Shaping a minibinder for a CRISPR-associated protein

The target is a TIGR02584 family CRISPR-associated protein from Betaproteobacteria, or possibly one domain of it.

Target sequence: MGGHQGHPASYQRRVLLVVSGLSPQIVTETIYALALAGESRFVPTEVHIITTKEGAQKAELSLLSTDLGWFHKLCDDYQLPAIAFNRDHIHVMQDANGQDMSDIRSIEDNSAAADYITAQVRAFSSDDKCALHVSIAGGRKTMGFYLGYALSLYGRPQDRLSPGLRQLMT

The site combines helical surface, including target residues 141 to 153, with neighboring strands and loops. The binder is an 85-residue miniprotein that the model cannot at first place with confidence.

Starting binder: MEELFEFLSIDEIRDYEGKSIYVFMITLEYFVEDDIEIDELKEILKHFKDRAKGRLKYVIEKVLERLEENPTGESVVKFLKRVLE

A model of the two together, with the target as the first chain:
Amino acid sequence: MGGHQGHPASYQRRVLLVVSGLSPQIVTETIYALALAGESRFVPTEVHIITTKEGAQKAELSLLSTDLGWFHKLCDDYQLPAIAFNRDHIHVMQDANGQDMSDIRSIEDNSAAADYITAQVRAFSSDDKCALHVSIAGGRKTMGFYLGYALSLYGRPQDRLSPGLRQLMT
Amino acid sequence: MEELFEFLSIDEIRDYEGKSIYVFMITLEYFVEDDIEIDELKEILKHFKDRAKGRLKYVIEKVLERLEENPTGESVVKFLKRVLE
């Protein structure tokens, strides 16, 4: 209790969790914004994506390709510290039957997606050494909705949310 | 303007229940702008109501009540503005 600061950047494990659709550029944009653009720099130690079957194929190809992957280019261009991000960090949602989800087209698919996303948030938020940053700007709006709601249930003082460009202002 | 990623500082909200409610409201308002089917929204909210506790659960219940009375995104936005004032 004494002396400990709960600032997200001071945590040993710093997780960026993003939902992504068919346009995975939001992932590299989010890393740039967190690590380079702000005063309170938050450099993830690892990146995780929750997506569909098709989104996973797009993310691997466009972000992680050894030839032209945008994640590797971002890290090299800006000399970022090591960030763990590989195929094992791309999580394909499971439908009610335990099969890889291609699209959310029914109430049953919505419930399965919500449960999957919630379980991921709960798993990260159960690690006291982890500061979790979630981004709700990517993917379908329903996926961002589930991610934000999961954080509302399990969020801790060190956790953060990025609501994107169209911020809800009061 | 250039897209600026702002993040919610949970430390700026005075108590845990207030933080949870604020995250819920920001997420909900962001989502309502996306032409969601109202029946789909109700099912999602019922899902999270069953998991929520305390004041957050109460707020979710009130949103569901508003949607039963007036099943439009506008009714939800109106409710959120009153709560945030």
């Amino acid at each position: 209790m004494g002396g400990h600061q709960g600032h997200p950047a001071s945590y040993q494990r710093r997780v960026l969790l993003v939902v992504s659709g068919l346009s995975p550029q939001i992932v590299t944009e989010t890393i740039y914004a967190l690590a380079l653009a702000g005063e309170s720099r938050f450099v993830p130690t690892e990146v995780h994506i929750i997506t569909t079957k098709e989104g996973a194929q797009k993310a691997e190809l466009s972000l992680l390709s050894t030839d032209l992957g945008w994640f590797h280019k971002l890290c090299d261009d800006y000399q970022l510290p090591a960030i763990a991000f590989n195929r094992d960090h791309i999580h394909v949602m499971q439908d009610a039957n335990g099969q890889d989800m291609s699209d959310i087209r029914s109430i049953e698919d919505n419930s399965a997606a919500a449960d999957y996303i919630t379980a991921q948030v709960r798993a990260f938020s159960s690690d006291d050494k982890c500061a979790l940053h979630v981004s709700i700007a990517g993917g379908r709006k329903t996926m961002g909705f589930y991610l934000g709601y999961a954080l509302s249930l399990y969020g801790r003082p060190q956790d953060r949310l990025s609501p994107g460009l169209r911020q809800l202002m009061t | 303007m250039e897209e600026l990623f702002e993040f919610l500082s949970i430390d700026e909200i005075r108590d845990y229940e207030g933080k949870s409610i604020y995250v819920f409201m920001i997420t909900l308002e962001y989502f309502v702008e996306d032409d969601i089917e109202i029946d789909e929204l109700k099912e999602i909210l019922k899902h999270f109501k069953d998991r929520a506790k305390g004041r957050l659960k109460y707020v979710i219940e009130k949103v569901l009540e508003r949607l039963e009375e007036n099943p439009t995104g506008e009714s939800v936005v109106k409710f959120l503005k009153r709560v945030l004032e």

All structures and binding effects here are model predictions, and experiments might show otherwise. Each variant is made from and compared with the template, the best design so far. Mutations are always in the binder.

Q: What does Y30M do in helix 2, where the tyrosine has no reliable contacts yet?

A: Computed binding goes down, and the starting design remains the template. The variant has no dependable pose either, so contacts cannot explain the drop.

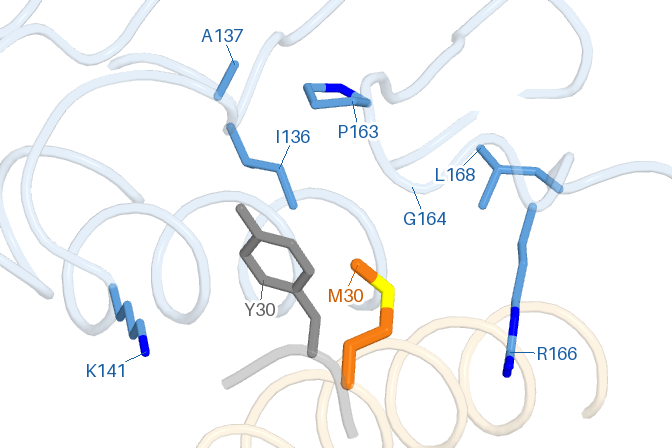
Y30M near target I136, A137 and P163, with the old side chain gray, the new one orange and target residues blue. Dashes in these pictures mark polar contacts in a single prediction; the description keeps to bonds found in a majority of the models.

Q: How does I44A fare in helix 3, with the isoleucine's partners also unknown?

A: The variant is more likely to bind, by the model, and becomes the template. A pose emerges with A44 resting against target F145 and Y146. The small methyl group probably lets the helix approach these rings more closely than isoleucine would.

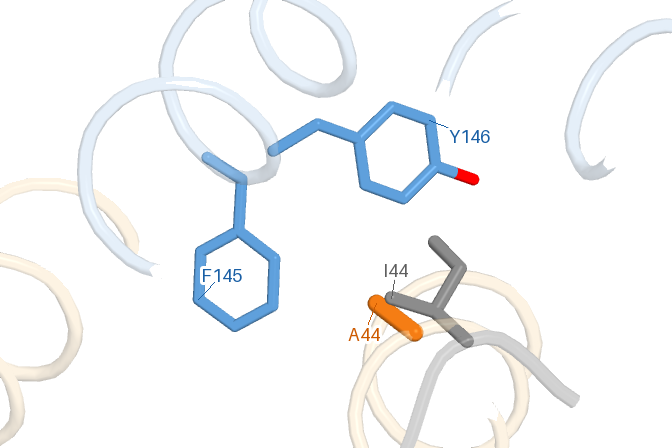
I44A beside target F145 and Y146.

Q: What about Y16K, Y30S and H47R together? Y16 has no consistent partner, Y30 lies against target I136, A137 and P163, and H47 touches target A114 and hydrogen-bonds to D115.

A: Computed binding falls, so the set is discarded. The pose becomes uncertain. Losing the ring contacts at 30 or 47 may be responsible, but this variant cannot separate the mutations.

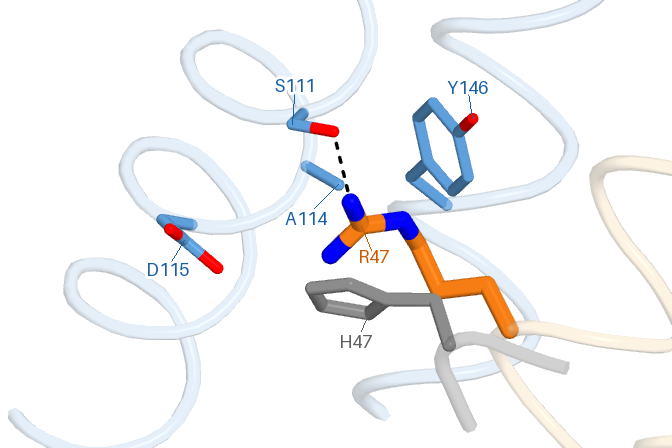
H47R with target S111, A114, D115 and Y146.

Q: L45, in helix 3, leans on target Y149. What follows from L45T?

A: Computed binding goes up, and T45 joins the template. It hydrogen-bonds to Y149, while binder R51 gains a hydrogen bond to target T118 and binder E43 loses one to target N110. Threonine plausibly suits a tyrosine neighbor because it offers a polar partner as well as a little nonpolar surface.

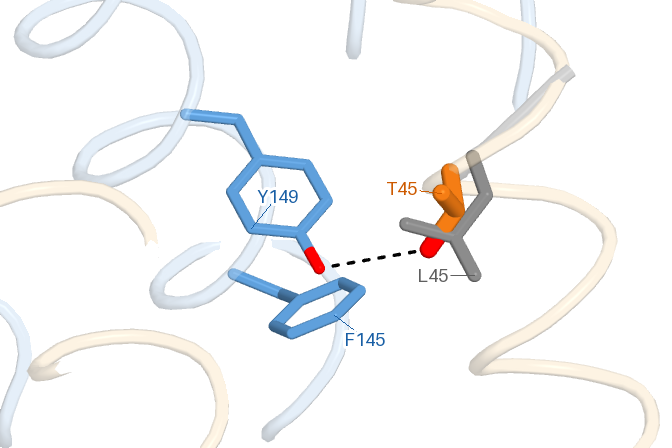
L45T next to target F145 and Y149.

Q: Loop residue D35 only grazes target K141. How does D35R compare?

A: By the model, the variant is far less likely to bind, and D35 stays. No reliable pose remains. The likely trouble is a positive charge replacing a negative one near target K141 and R166.

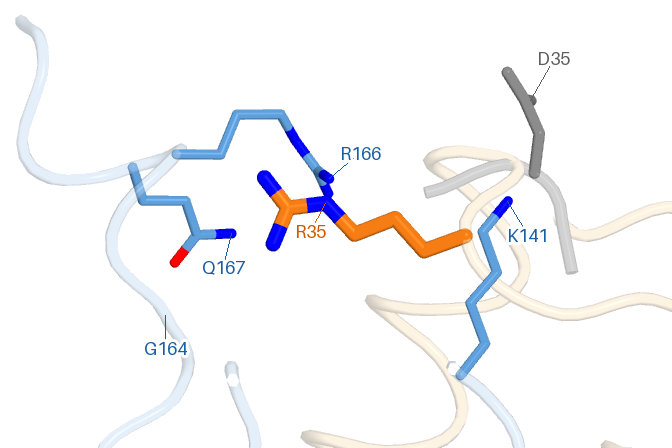
D35R laid onto the earlier design's pose, near target K141 and R166.

Q: What is the effect of M1L, where the terminal methionine contacts target L168?

A: Computed binding is essentially unchanged, and the template keeps M1. L1 finds no lasting partner, binder I26 meets target P163, and the bond from binder R51 to target T118 disappears. The terminal contact seems dispensable.

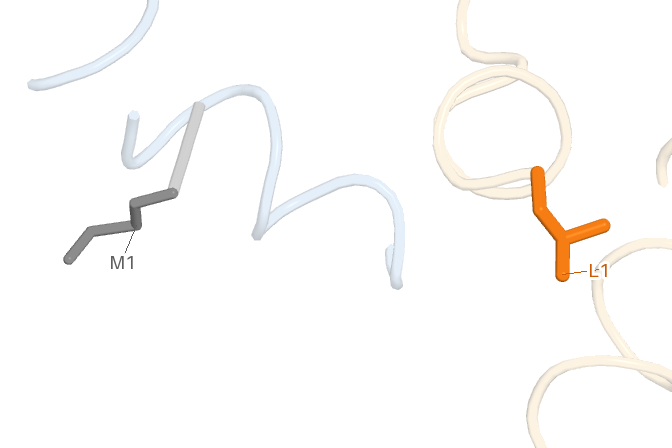
M1L with the old binder laid onto the new pose, and no target residue close enough to draw.

Q: And L4F, in helix 1, where leucine just brushes target G164 and L168?

A: The variant is about as likely to bind, by the model, and is not kept. The pose shifts, leaving F4 in faint contact with target A33. A larger hydrophobic group apparently adds little at this margin.

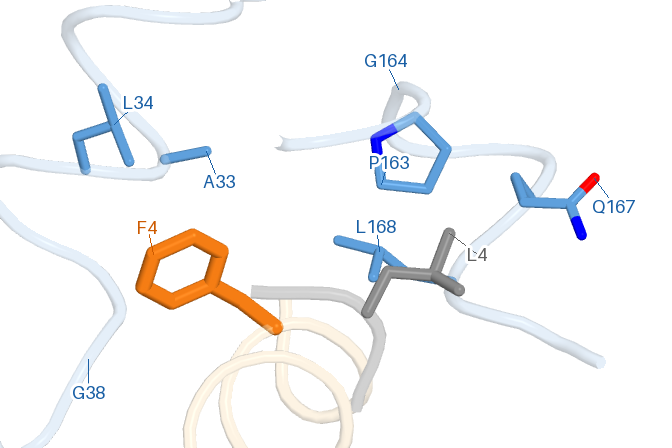
L4F among target A33, G164 and L168.

Q: F31, in helix 2, nestles among target I136, K141, G144 and F145. What does F31Y bring?

A: Computed binding drops, so phenylalanine stays. The binder shifts, and Y31 keeps K141 and F145 but loses I136 and G144. The added hydroxyl may be hard to accommodate in this snug, largely nonpolar spot.

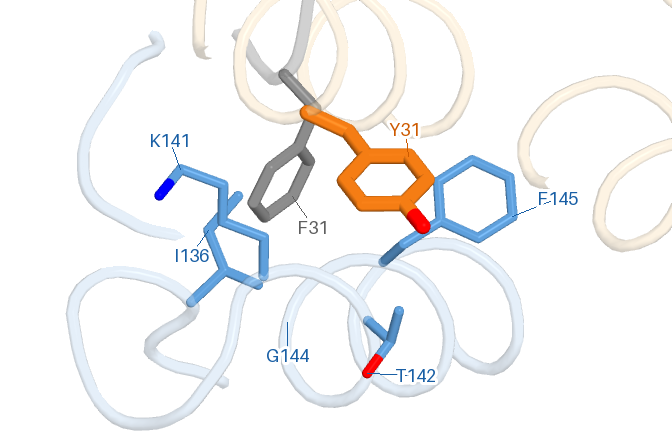
F31Y with target I136, K141, G144 and F145.

Q: What happens with Y30S alone, when Y30 covers target I136, P163 and G164?

A: The model rates this variant less likely to bind, and it is set aside. S30 scarcely reaches I136 and P163, and binder R51 loses its bond to target T118. Since methionine also fared worse here, the broad aromatic ring probably matters.

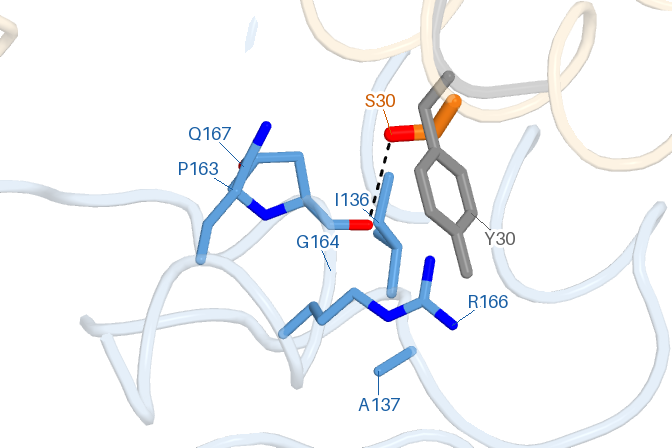
Y30S facing target I136, P163 and G164.

Q: How do L8I, F24R and A52R do together? Loop residue L8 makes a backbone hydrogen bond to target R160, F24 in helix 2 sits against target Y149, and loop residue A52 skims target L153.

A: Computed binding goes down sharply, and none is retained. The model can no longer settle on a pose. Charged arginines may be unwelcome beside these hydrophobic residues, though no single mutation can be blamed.

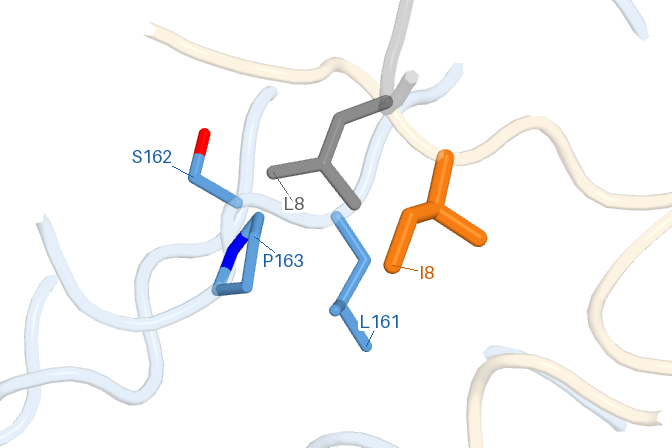
L8I near target L161, S162 and P163.

Q: What comes of K19R, D34A and F48M? In helix 2, K19 hydrogen-bonds to the backbone of target R156, P157 and D159, close to the like charge of R160. D34 lies against target K141 and R166, with a backbone hydrogen bond to the former and a salt bridge to the latter. In helix 3, F48 contacts target A114, Y146, Y149, A150 and L153.

A: This variant is more likely to bind, by the model, and the whole set enters the template. R19 rests on P157, and A34 keeps the backbone bond without the salt bridge. M48 retains A114, Y146 and Y149 and adds a backbone hydrogen bond to Y149, while binder H47 gains a bond to target S111. Flexible methionine may fit better, or repulsion from R160 may ease, but the credit cannot be divided.

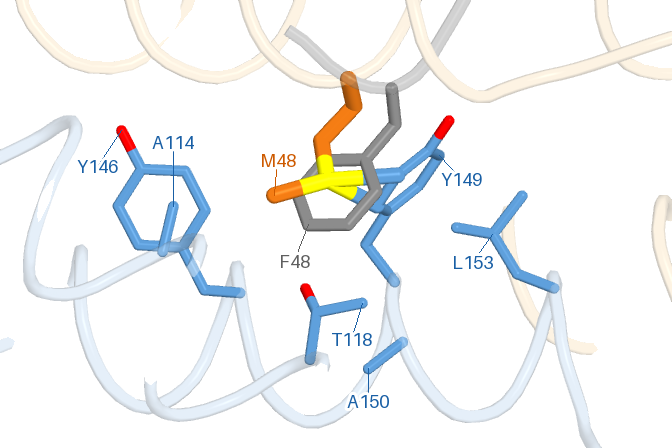
F48M among target A114, Y146, Y149 and L153.

Q: A34 holds target K141 through a backbone hydrogen bond. What does A34L do?

A: Computed binding holds level, and alanine stays. L34 makes the same bond, and binder E43 comes against target N110. Aspartate, alanine and leucine all support this bond, suggesting that the main chain does the work.

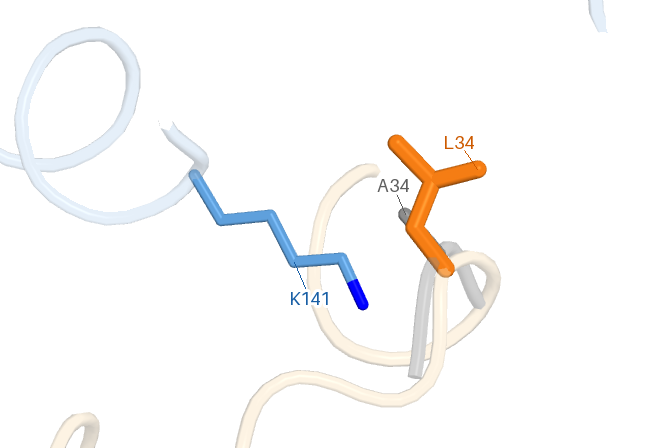
A34L beside target K141.

Q: How does F31Y fare in the current template, where F31 still contacts target I136, K141, G144 and F145?

A: Computed binding falls steeply, and F31 is kept. Y31 preserves those contacts and hydrogen-bonds to the I136 backbone. Binder F7 and H47 gain contacts with target S162 and Y146, respectively. However, binder Y30 loses target A137, and binder M48 loses both Y146 and its backbone bond to Y149. Making room for the hydroxyl may disturb the wider fit.

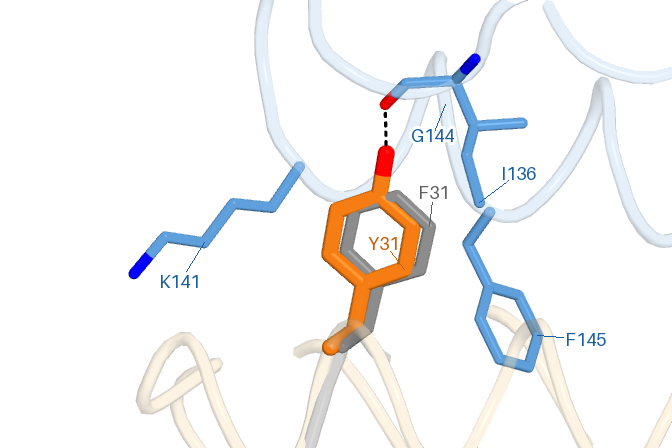
F31Y surrounded by target I136, K141, G144 and F145.

Q: L56, in helix 4, lightly touches target S152 and L153. What about L56E?

A: The variant is much less likely to bind, by the model, and is dropped. E56 has no stable partner, and binder H47 loses its bond to target S111. These small changes hardly explain the fall; the charge may disrupt the binder's own packing or be costly near L153.

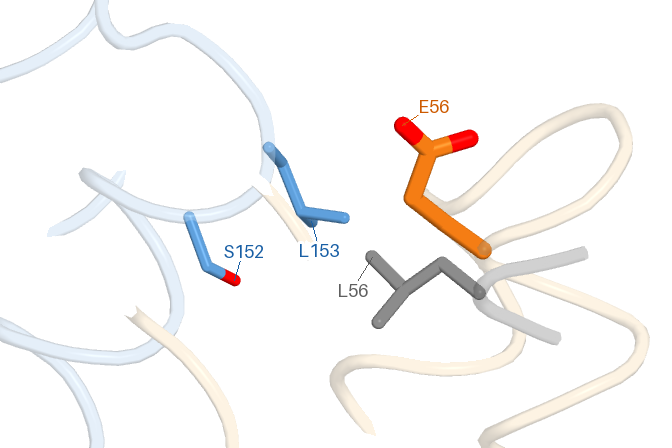
L56E near target S152 and L153.

Q: What do F7N, I60V and T72S do together? F7 in helix 1 contacts target L34, S40, F42 and H133, I60 in helix 4 contacts target Y149, and loop residue T72 has no regular partner.

A: Computed binding rises, making this the template. N7 only brushes S40, while V60 and S72 make no lasting target contact. Binder Y30 reaches target Q167, and binder H47 trades its hydrogen bond to target S111 for one to Y149. Binder F24 loses Y149, and binder M48 loses Y146. Smaller side chains may let the main helices settle differently, but the contacts offer no clear explanation or single cause.

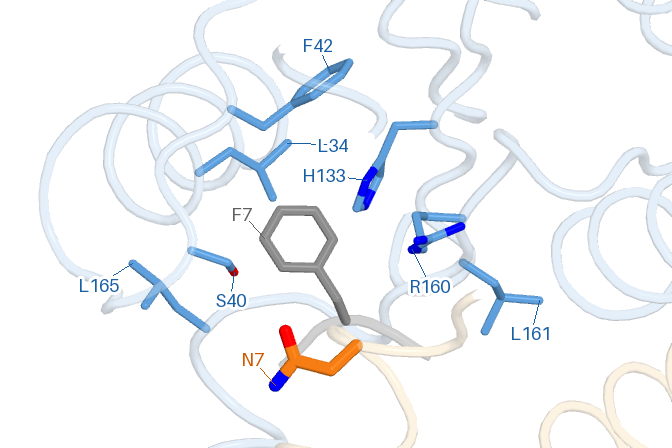
F7N with target L34, S40, F42 and H133.

Q: Loop residue D11 has no persistent target contact. How does D11N turn out?

A: By the model, the variant is neither more nor less likely to bind, so D11 remains. The pose moves, N11 grazes target R160, and binder Y30 loses target Q167. The charge here seems to matter little.

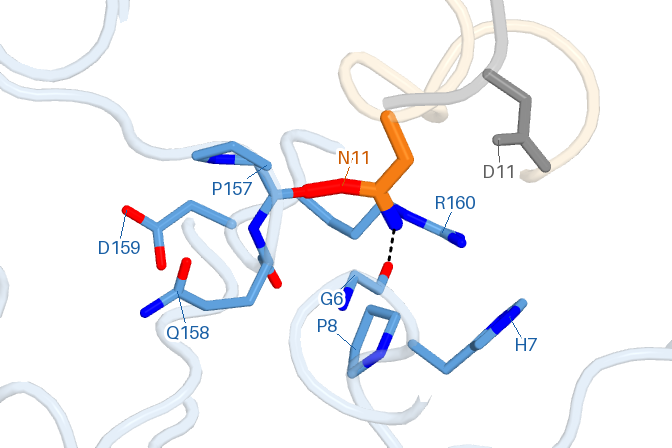
D11N near target D159 and R160, with the old binder laid onto the new pose.

Q: What of V23I, F24Y and F31Y, all in helix 2? V23 sits on target L151 and S152, F24 skims target F145 and S152, and F31 contacts target I136, K141, G144 and F145.

A: Computed binding goes down, and the template stands. Each new residue keeps the old partners, Y31 again bonds to the I136 backbone, and binder M1 meets target E29. F31Y is the natural suspect given its earlier showings, although the others may contribute.

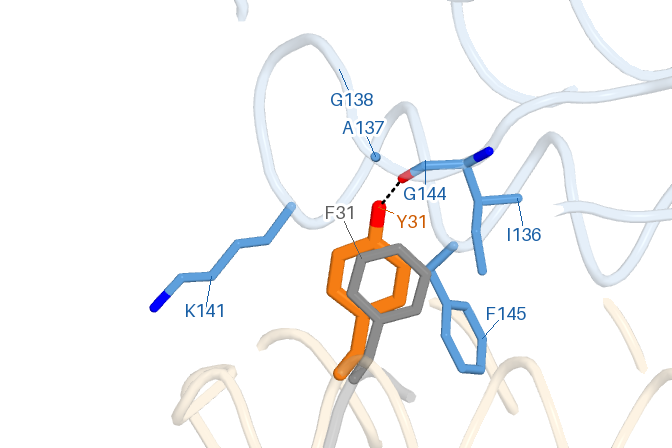
F31Y alongside target I136, A137, K141 and F145.

The best design overall carries F7N, K19R, D34A, I44A, L45T, F48M, I60V and T72S. By the model, it is far more likely to bind than the start, and its interface is confidently predicted.

Final binder: MEELFENLSIDEIRDYEGRSIYVFMITLEYFVEADIEIDELKEATKHMKDRAKGRLKYVVEKVLERLEENPSGESVVKFLKRVLE

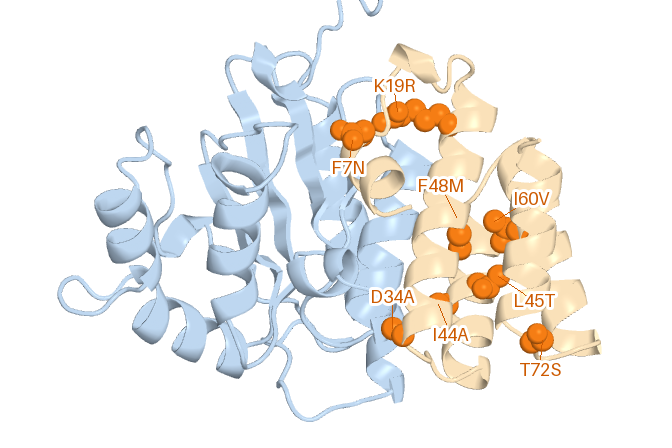
The final complex, with the target pale blue, the binder pale orange and side chains that differ from the start as orange spheres.

Q: What does this target want from a binder?

A: The predictions favor an interface carried by binder helices 2 and 3. In helix 2, Y16, R19 and S20 hydrogen-bond to the target backbone at L153, R156 and S152, respectively. Binder V23 covers target L151 and S152, and binder T27 and L28 meet target F145. Aromatic rings suit the next stretch: tyrosine at 30 over target I136, A137 and P163, and phenylalanine at 31 between target I136 and F145. Binder positions 34 and 35 hold target K141 through backbone bonds.

In helix 3, the model favors small alanine at 44 against target F145 and Y146, and threonine over leucine at 45, although T45 is not among the final main contacts. Binder H47 and M48 engage target Y149, while binder H47 and R51 give target D115 a hydrogen bond and a salt bridge.

The predictions argue against tyrosine at 31 even when it adds a hydrogen bond, against losing the ring at 30, and against arginine at 35 or glutamate at 56. The substitutions tried alone at 1, 4, 11 and 34 make little computed difference.